Fitting a nanobody to an ANR family regulator from Yersinia intermedia

Two tryptophans sit side by side in a loop of this target, flanked by aspartates and a threonine, with helices nearby offering leucines and small polar groups. A binder has to accommodate broad aromatic rings, negative charge and exposed backbone within one small area. The target was an ANR family transcriptional regulator from Yersinia intermedia, possibly a single domain of it, and the binder was a nanobody.

Target sequence: MPESECDWWTSDYVALATQAAEKEQAGAWEEAFLQWDLAANSALLDMNRAWAQGRARFCRKRHAVLLRQAMYQQGRLHPVVM

Starting nanobody: QVKLEESGGGSVQTGGSLRLTCAASGRTFSILAIGWFRQAPGKEREFVSGIKWVSGRTGYADSVKGRFTISRDNAKNTVDLQMNSLKPEDTAIYYCAAAVVFRDGPGPEAYDYWGQGTQVTVSS

Folding the sequences together gives this model.
Amino acid sequence: MPESECDWWTSDYVALATQAAEKEQAGAWEEAFLQWDLAANSALLDMNRAWAQGRARFCRKRHAVLLRQAMYQQGRLHPVVM
Amino acid sequence: QVKLEESGGGSVQTGGSLRLTCAASGRTFSILAIGWFRQAPGKEREFVSGIKWVSGRTGYADSVKGRFTISRDNAKNTVDLQMNSLKPEDTAIYYCAAAVVFRDGPGPEAYDYWGQGTQVTVSS
């Protein structure tokens, strides 16, 4: 018989970080930073947690910049709706 | 914040079955795993079964393996524990718990949020 078989309690970091990276590569910045936050919370290793946290910050900045650029473009070309 | 509510407890005879449900609400996106624990009078709270939220991997304590089945419905944010072939030794208050930060070791200290518990009583 196997001596130990408690494999259900393992980190999902690799799967979650892979999903986050795919969203980031697709430019889905909001989905990406949410997914990177989830990956960070799943990490056992400090190095993985720090990496995911850094990616989440990067994706948040990209999201904010692109959103502001889109709003400024609309405001320059058309009357402000709000 | 995650809020958990257990339901489905009650009294059954030896050999009977019960199905417990853990309903999660609030920031359920944050859930990494759900575990079921139980505590009999005068004993420590012990692990019964658990399921990883995303992967669906499951684990069971040796004392319930083959008799209990854990499953989840992510659309409803619920986790069920089907308990078959119940024994008097299964009598306890059953709690569900959620981990939103993954920690080494599967004990109760790895879980961040807890339900209020539901009583299961198995009579001879």

Residues are numbered sequentially along each chain, without an antibody numbering scheme. All structures and effects here were computed, and none was confirmed by experiment.

In the starting model, the nanobody's CDR3 loop gathered around target W9, CDR2 faced target W8 through L16, and CDR1 lay against the helix carrying target L34 and L38. Each design made two substitutions in the best design so far and was compared with it.

The first design changed F to I at position 102 and R to K at position 103, both in CDR3, and left predicted binding about the same. Isoleucine gave up the ring's contacts with target T10 and S11 but still reached W9, S42 and L44. Lysine kept the hydrogen bond to target W9, which comes from the binder's backbone. The starting design stayed in place.

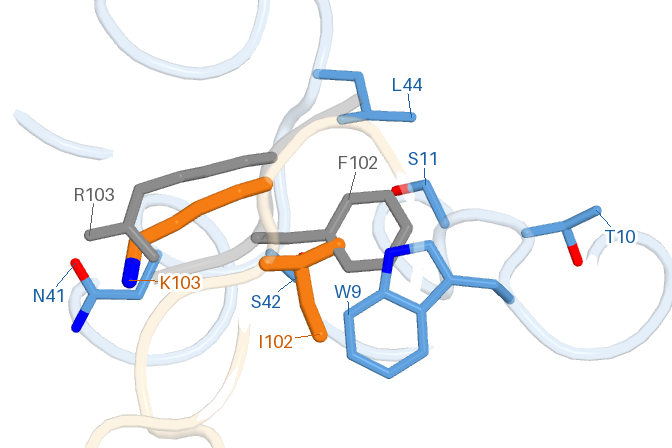
Substitutions F to I at 102 and R to K at 103 near target W9, S42 and L44, with old side chains gray, new ones orange and target residues blue. These views use one predicted model apiece and draw its polar contacts as dashes; a bond that most other predictions lack is treated as absent in the text.

Changing R to M at position 57 in CDR2, with R to Y at position 103, produced a large predicted loss. R57 had lain against target W8, hydrogen bonded to T10 and formed a salt bridge with D12. Methionine cannot replace those polar interactions, but the variant could not be placed reliably on the target, so the cause remained uncertain.

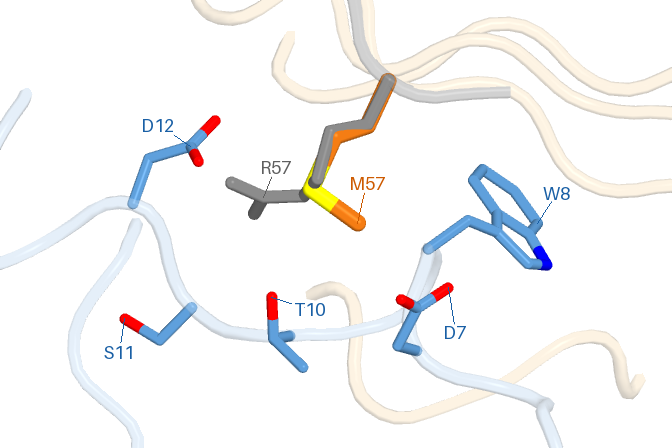
R to M at 57, overlaid on the earlier design's pose, near target W8, T10 and D12.

Next came K to M at position 52 in CDR2 and Y to F at position 111 in CDR3, which were predicted to strengthen binding. K52 had touched target W8 and bonded to the T10 backbone and the D12 carboxylate. Methionine traded those bonds for packing against both W8 and W9, while binder V54 and S55 picked up D12. F111 stayed on target W9 without the hydroxyl. Less polar surroundings may have suited the tryptophans, though neither substitution was tested alone. This became the best design so far.

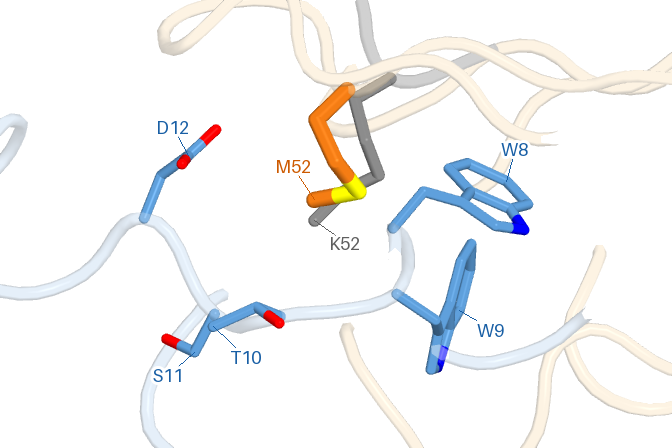
K to M at 52 beside target W8, W9, T10 and D12.

W to M at position 53 in CDR2, together with F to I at position 102, gave a predicted gain. W53 had only grazed target D12, and methionine made no lasting contact. I102 again rested on target W9, S42 and L44 and kept the backbone hydrogen bond to N41. Binder S55 let go of D12, but binder F47, V101 and D104 gained contacts with target E5, N41 and W9, respectively. Isoleucine had also appeared in an earlier, neutral pair, so the credit could not be assigned. Both substitutions were carried forward.

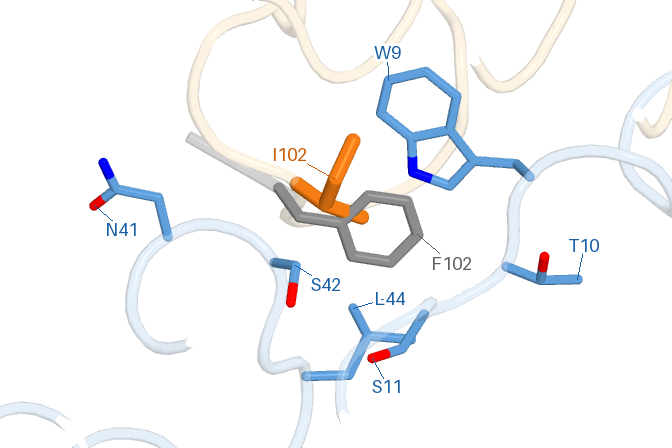
F to I at 102 among target W9, N41, S42 and L44.

In CDR3, A to L at position 99 and I to P at position 102 were predicted to weaken binding sharply. A99 had only brushed target W9, whereas I102 had paired its backbone with that of target N41. Proline lacks an amide hydrogen and restricts the chain, which may have disrupted that pairing. No dependable model of the complex emerged to check this.

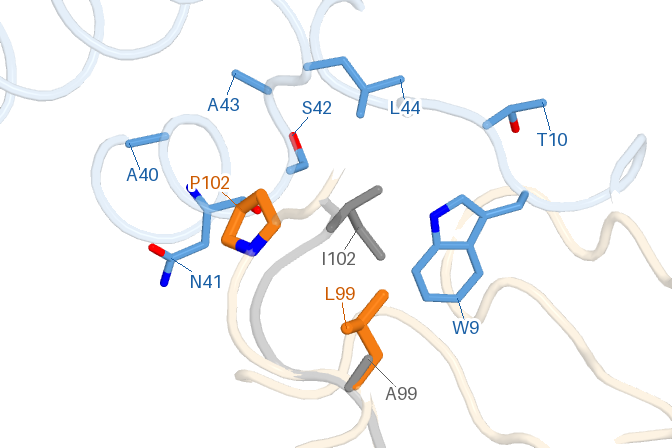
I to P at 102 and A to L at 99, overlaid on the earlier design's pose, near target W9 and N41.

A large predicted loss followed G to S at position 50 in CDR2 and G to I at position 105 in CDR3. Serine pressed against target W8, which glycine had hardly reached, while binder M52 lost W8 and framework residue F47 lost target M1 and E5. I105 gave up a faint contact with target W9. The serine may have displaced useful packing around W8.

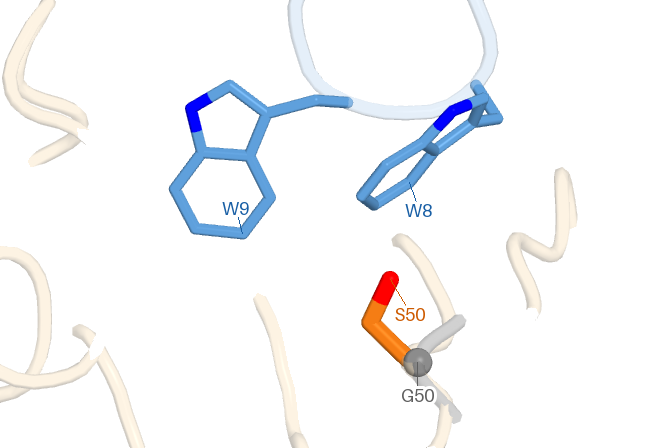
G to S at 50 beside target W8 and W9.

T to I at position 58 in CDR2 and G to S at position 107 in CDR3 were predicted to diminish binding. Position 58 remained at the fringe of target W8, serine lost glycine's glancing contact with target M1, and binder D104 lost its backbone bond to W9. These small changes did not clearly explain the result.

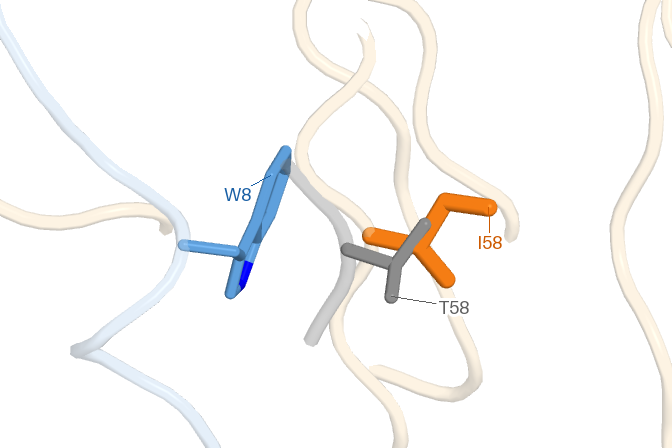
T to I at 58 near target W8.

Replacing G with F at position 50 and V with N at position 100 in CDR3 brought a predicted loss. The new ring met target W8 and W9, but binder A33 lost W9, F29 lost target L34 and F47 lost target M1. Position 100 stayed marginal to target N41. As with serine, new contact at position 50 seemed to come at the expense of packing elsewhere.

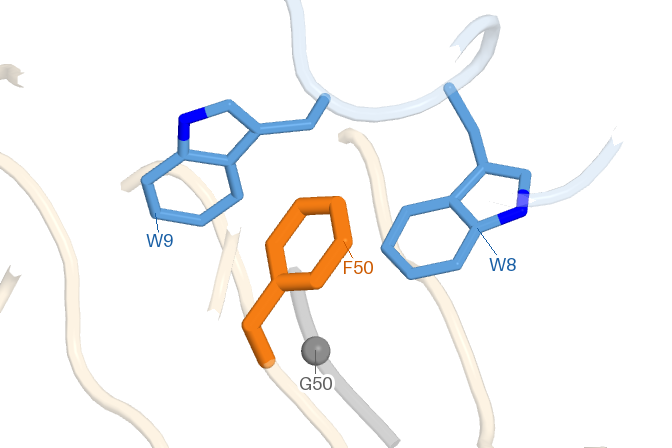
G to F at 50 against target W8 and W9.

With M to F at position 52 and R to F at position 103, binding was predicted to weaken greatly. F52 kept both target tryptophans and added T10, and F103 preserved the backbone bond to W9. However, binder R57 lost target T10, and binder F29 and F47 lost target L34 and M1. A rigid ring may have fitted less easily than flexible methionine, though removing R103 could also have mattered.

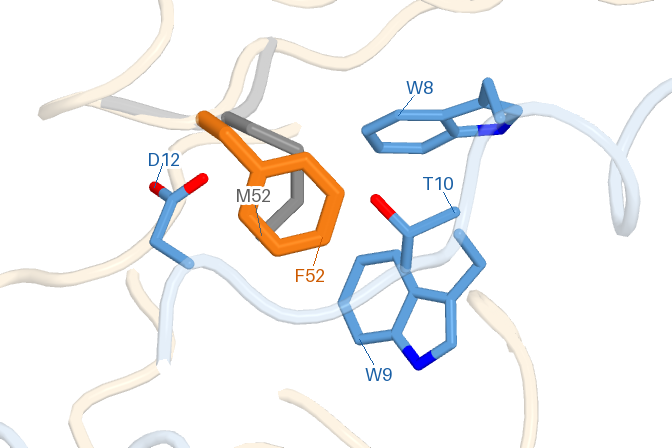
M to F at 52 beside target W8, W9, T10 and D12.

G to S at position 105 and A to G at position 110, both in CDR3, made no appreciable difference to predicted binding. Serine skimmed target W9 as glycine had, removing the methyl at 110 loosened contact with W9, and binder D104 lost its bond to it. These contacts seemed dispensable, and the best design so far was retained.

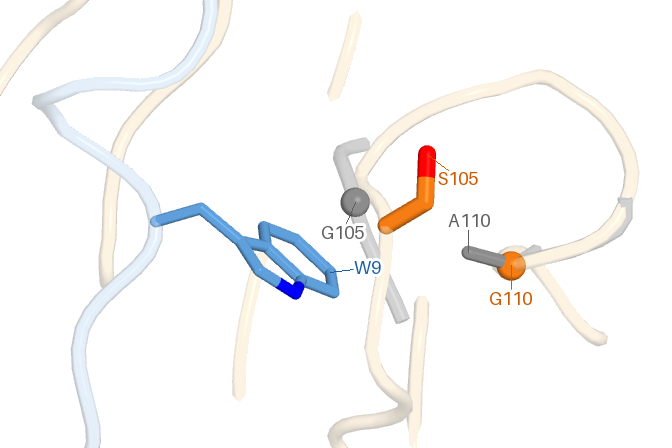
A to G at 110 and G to S at 105 near target W9.

V to T at position 100, paired with G to V at position 105, also left predicted binding essentially unchanged. The two positions stayed on the edges of target N41 and W9, respectively, while binder A99 gained contact with W9 and D104 lost its bond. Position 105 evidently did not have to be glycine. Neither substitution was kept.

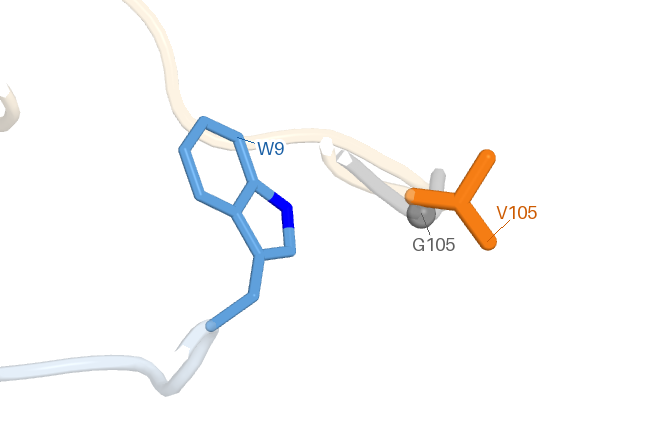
G to V at 105 near target W9.

The design with A to G at position 33 in CDR1 and F to M at position 111 showed a large predicted loss. Glycine removed the methyl that had rested on target W9, and methionine still reached W9 but without an aromatic face. Binder F29, F47 and R57 also lost contacts. Thinning the cover of W9 at two points may have unsettled the wider interface.

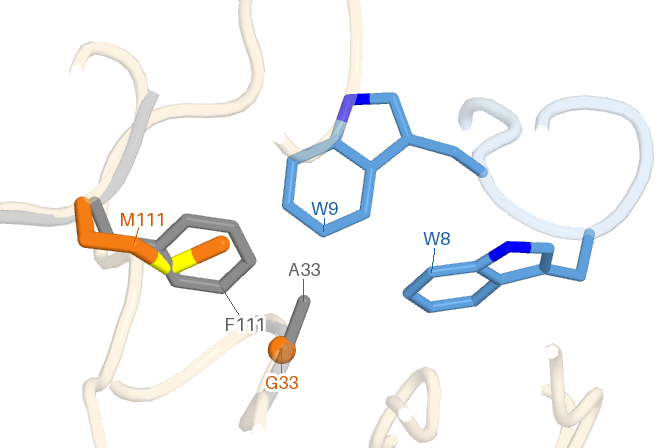
F to M at 111 and A to G at 33 around target W8 and W9.

S to H at position 55 in CDR2 and G to L at position 105 were predicted to weaken binding. Histidine lay against target D12, which serine had only skirted, and leucine made slight contact with target C6 and W9. Binder D104 lost its bond to W9, but that had also happened in neutral designs, leaving this result unexplained.

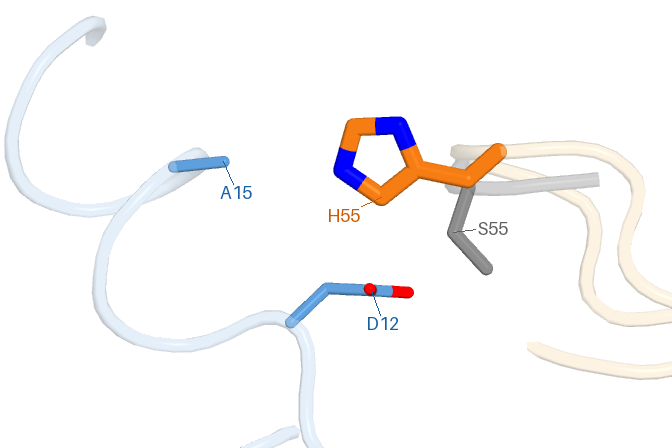
S to H at 55 near target D12 and A15.

Combining M to F at position 52 with R to G at position 57 was predicted to diminish binding severely. F52 touched target W8, W9 and D12, while glycine gave up the arginine's hydrogen bond to the target D7 backbone and its contact with T10. Binder F29 and L32 lost target L34 and L38, respectively. Both designs with F52 had thus loosened CDR1's hold on the helix, hinting at a shift of the whole nanobody.

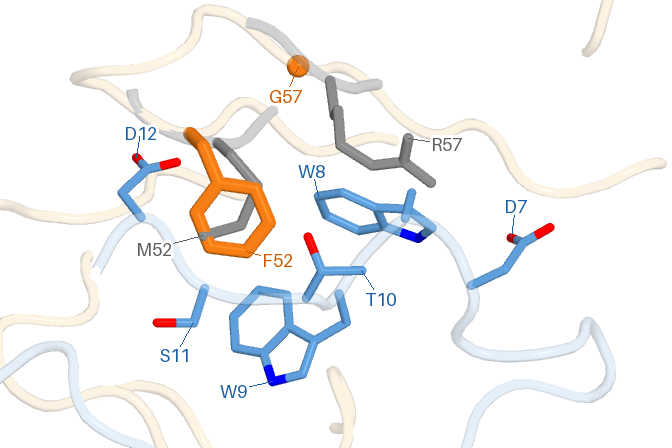
M to F at 52 and R to G at 57 along target D7 through D12.

F to L at position 29 in CDR1 and I to R at position 102 led to a large predicted loss. F29 had spanned target L34 and L38, whereas leucine scarcely reached L38. Arginine kept isoleucine's contacts and added hydrogen bonds to the backbone of target W9 and T10. Those bonds apparently could not offset a shrunken hydrophobic patch, the cost of placing charge near W9 and L44, or both.

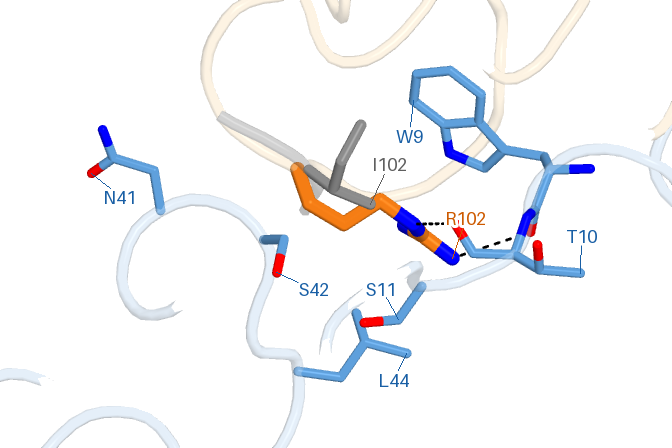
I to R at 102 among target W9, T10, S42 and L44.

Changing M back to K at position 52, with V to P at position 101 in CDR3, was predicted to weaken binding markedly. Lysine recovered its bonds to target T10 and D12 but lost W9, and proline pulled away from target N41. The restored salt bridge did not rescue the design, although proline may have done its own damage by distorting CDR3.

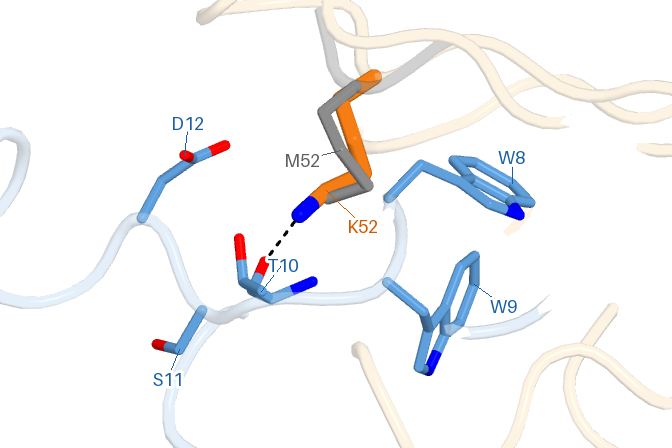
M to K at 52 beside target W8, W9, T10 and D12.

For G to P at position 50 and G to N at position 105, the result was a large predicted loss. Proline settled on target W8, and asparagine drifted from target W9 toward E3. Binder F47, R57 and D62 lost contacts with target E5, T10 and S4, respectively. Every replacement of G50 had now disturbed F47, suggesting that a side chain here altered how the target was seated.

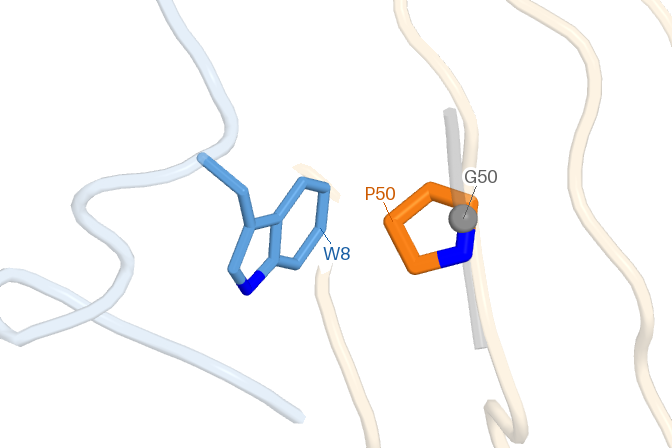
G to P at 50 beside target W8.

S to N at position 30 in CDR1 and S to T at position 55 were predicted to diminish binding. Position 30 remained peripheral to target L38, while threonine made closer contact with target D12. As with histidine, extra bulk beside this carboxylate may have been unwelcome, but the contacts offered no firm explanation.

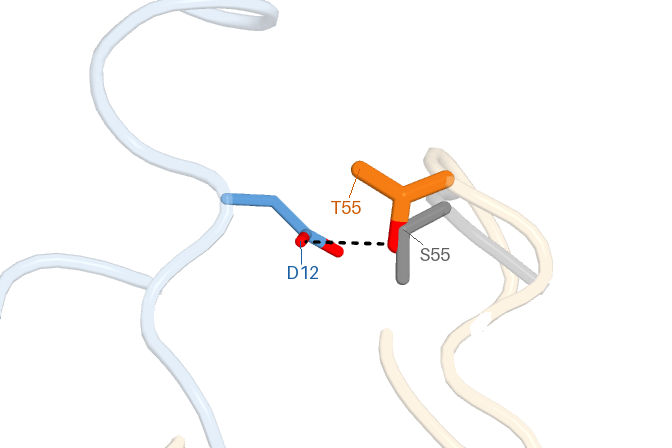
S to T at 55 beside target D12.

M to Q at position 52 and P to L at position 106 in CDR3 gave a large predicted loss. Glutamine hydrogen bonded to the backbone of target W8 and T10 but lost W9. Leucine kept proline's contacts with target C6, W8 and W9 and lost M1, and binder R57 exchanged its bond to target D7 for one to T10. Poorer cover of W9 or a less rigid CDR3 could each have contributed.

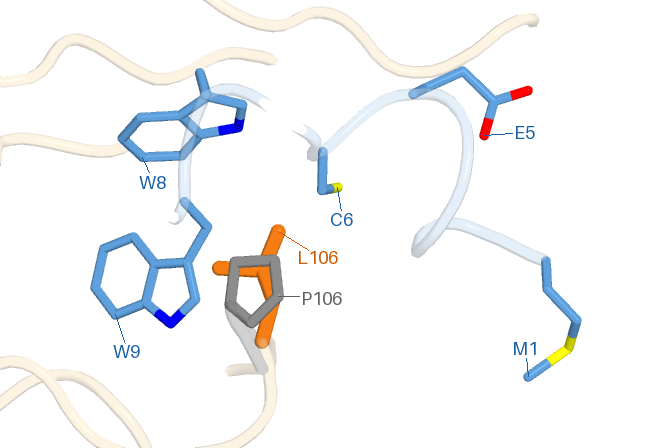
P to L at 106 among target M1, E5, C6, W8 and W9.

The best design overall carried K to M at position 52, W to M at 53, F to I at 102 and Y to F at 111. It showed a large predicted gain over the start, with moderate confidence in the modelled interface.

Final nanobody: QVKLEESGGGSVQTGGSLRLTCAASGRTFSILAIGWFRQAPGKEREFVSGIMMVSGRTGYADSVKGRFTISRDNAKNTVDLQMNSLKPEDTAIYYCAAAVVIRDGPGPEAFDYWGQGTQVTVSS

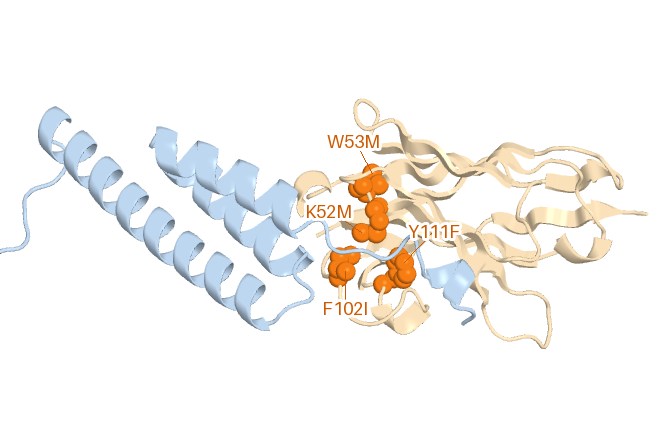
The final complex, with the target pale blue, the binder pale orange and side chains that differ from the start as orange spheres.

The predictions favored a close, mostly nonpolar fit around target W8 and W9: flexible methionine at binder position 52, a methyl at 33, proline at 106, and aromatic rings at 47 and 111. Near target S42 and L44 they favored a hydrophobic residue such as isoleucine at 102, with its backbone free to pair with N41. Binder F29 and L32 covered the helix around target L38, R57 supplied a long hydrogen bond donor near target D7 and T10, and position 103 held target W9 through its backbone.

Because substitutions came in pairs, each individual preference remains an inference. The predictions leaned against any side chain at binder position 50, a ring or polar group at 52, more bulk at 55, proline at 101 or 102, charge at 102, and removing R57 or putting an aromatic residue at 103. They favored preserving the packing around the two tryptophans over adding hydrogen bonds or salt bridges at its expense.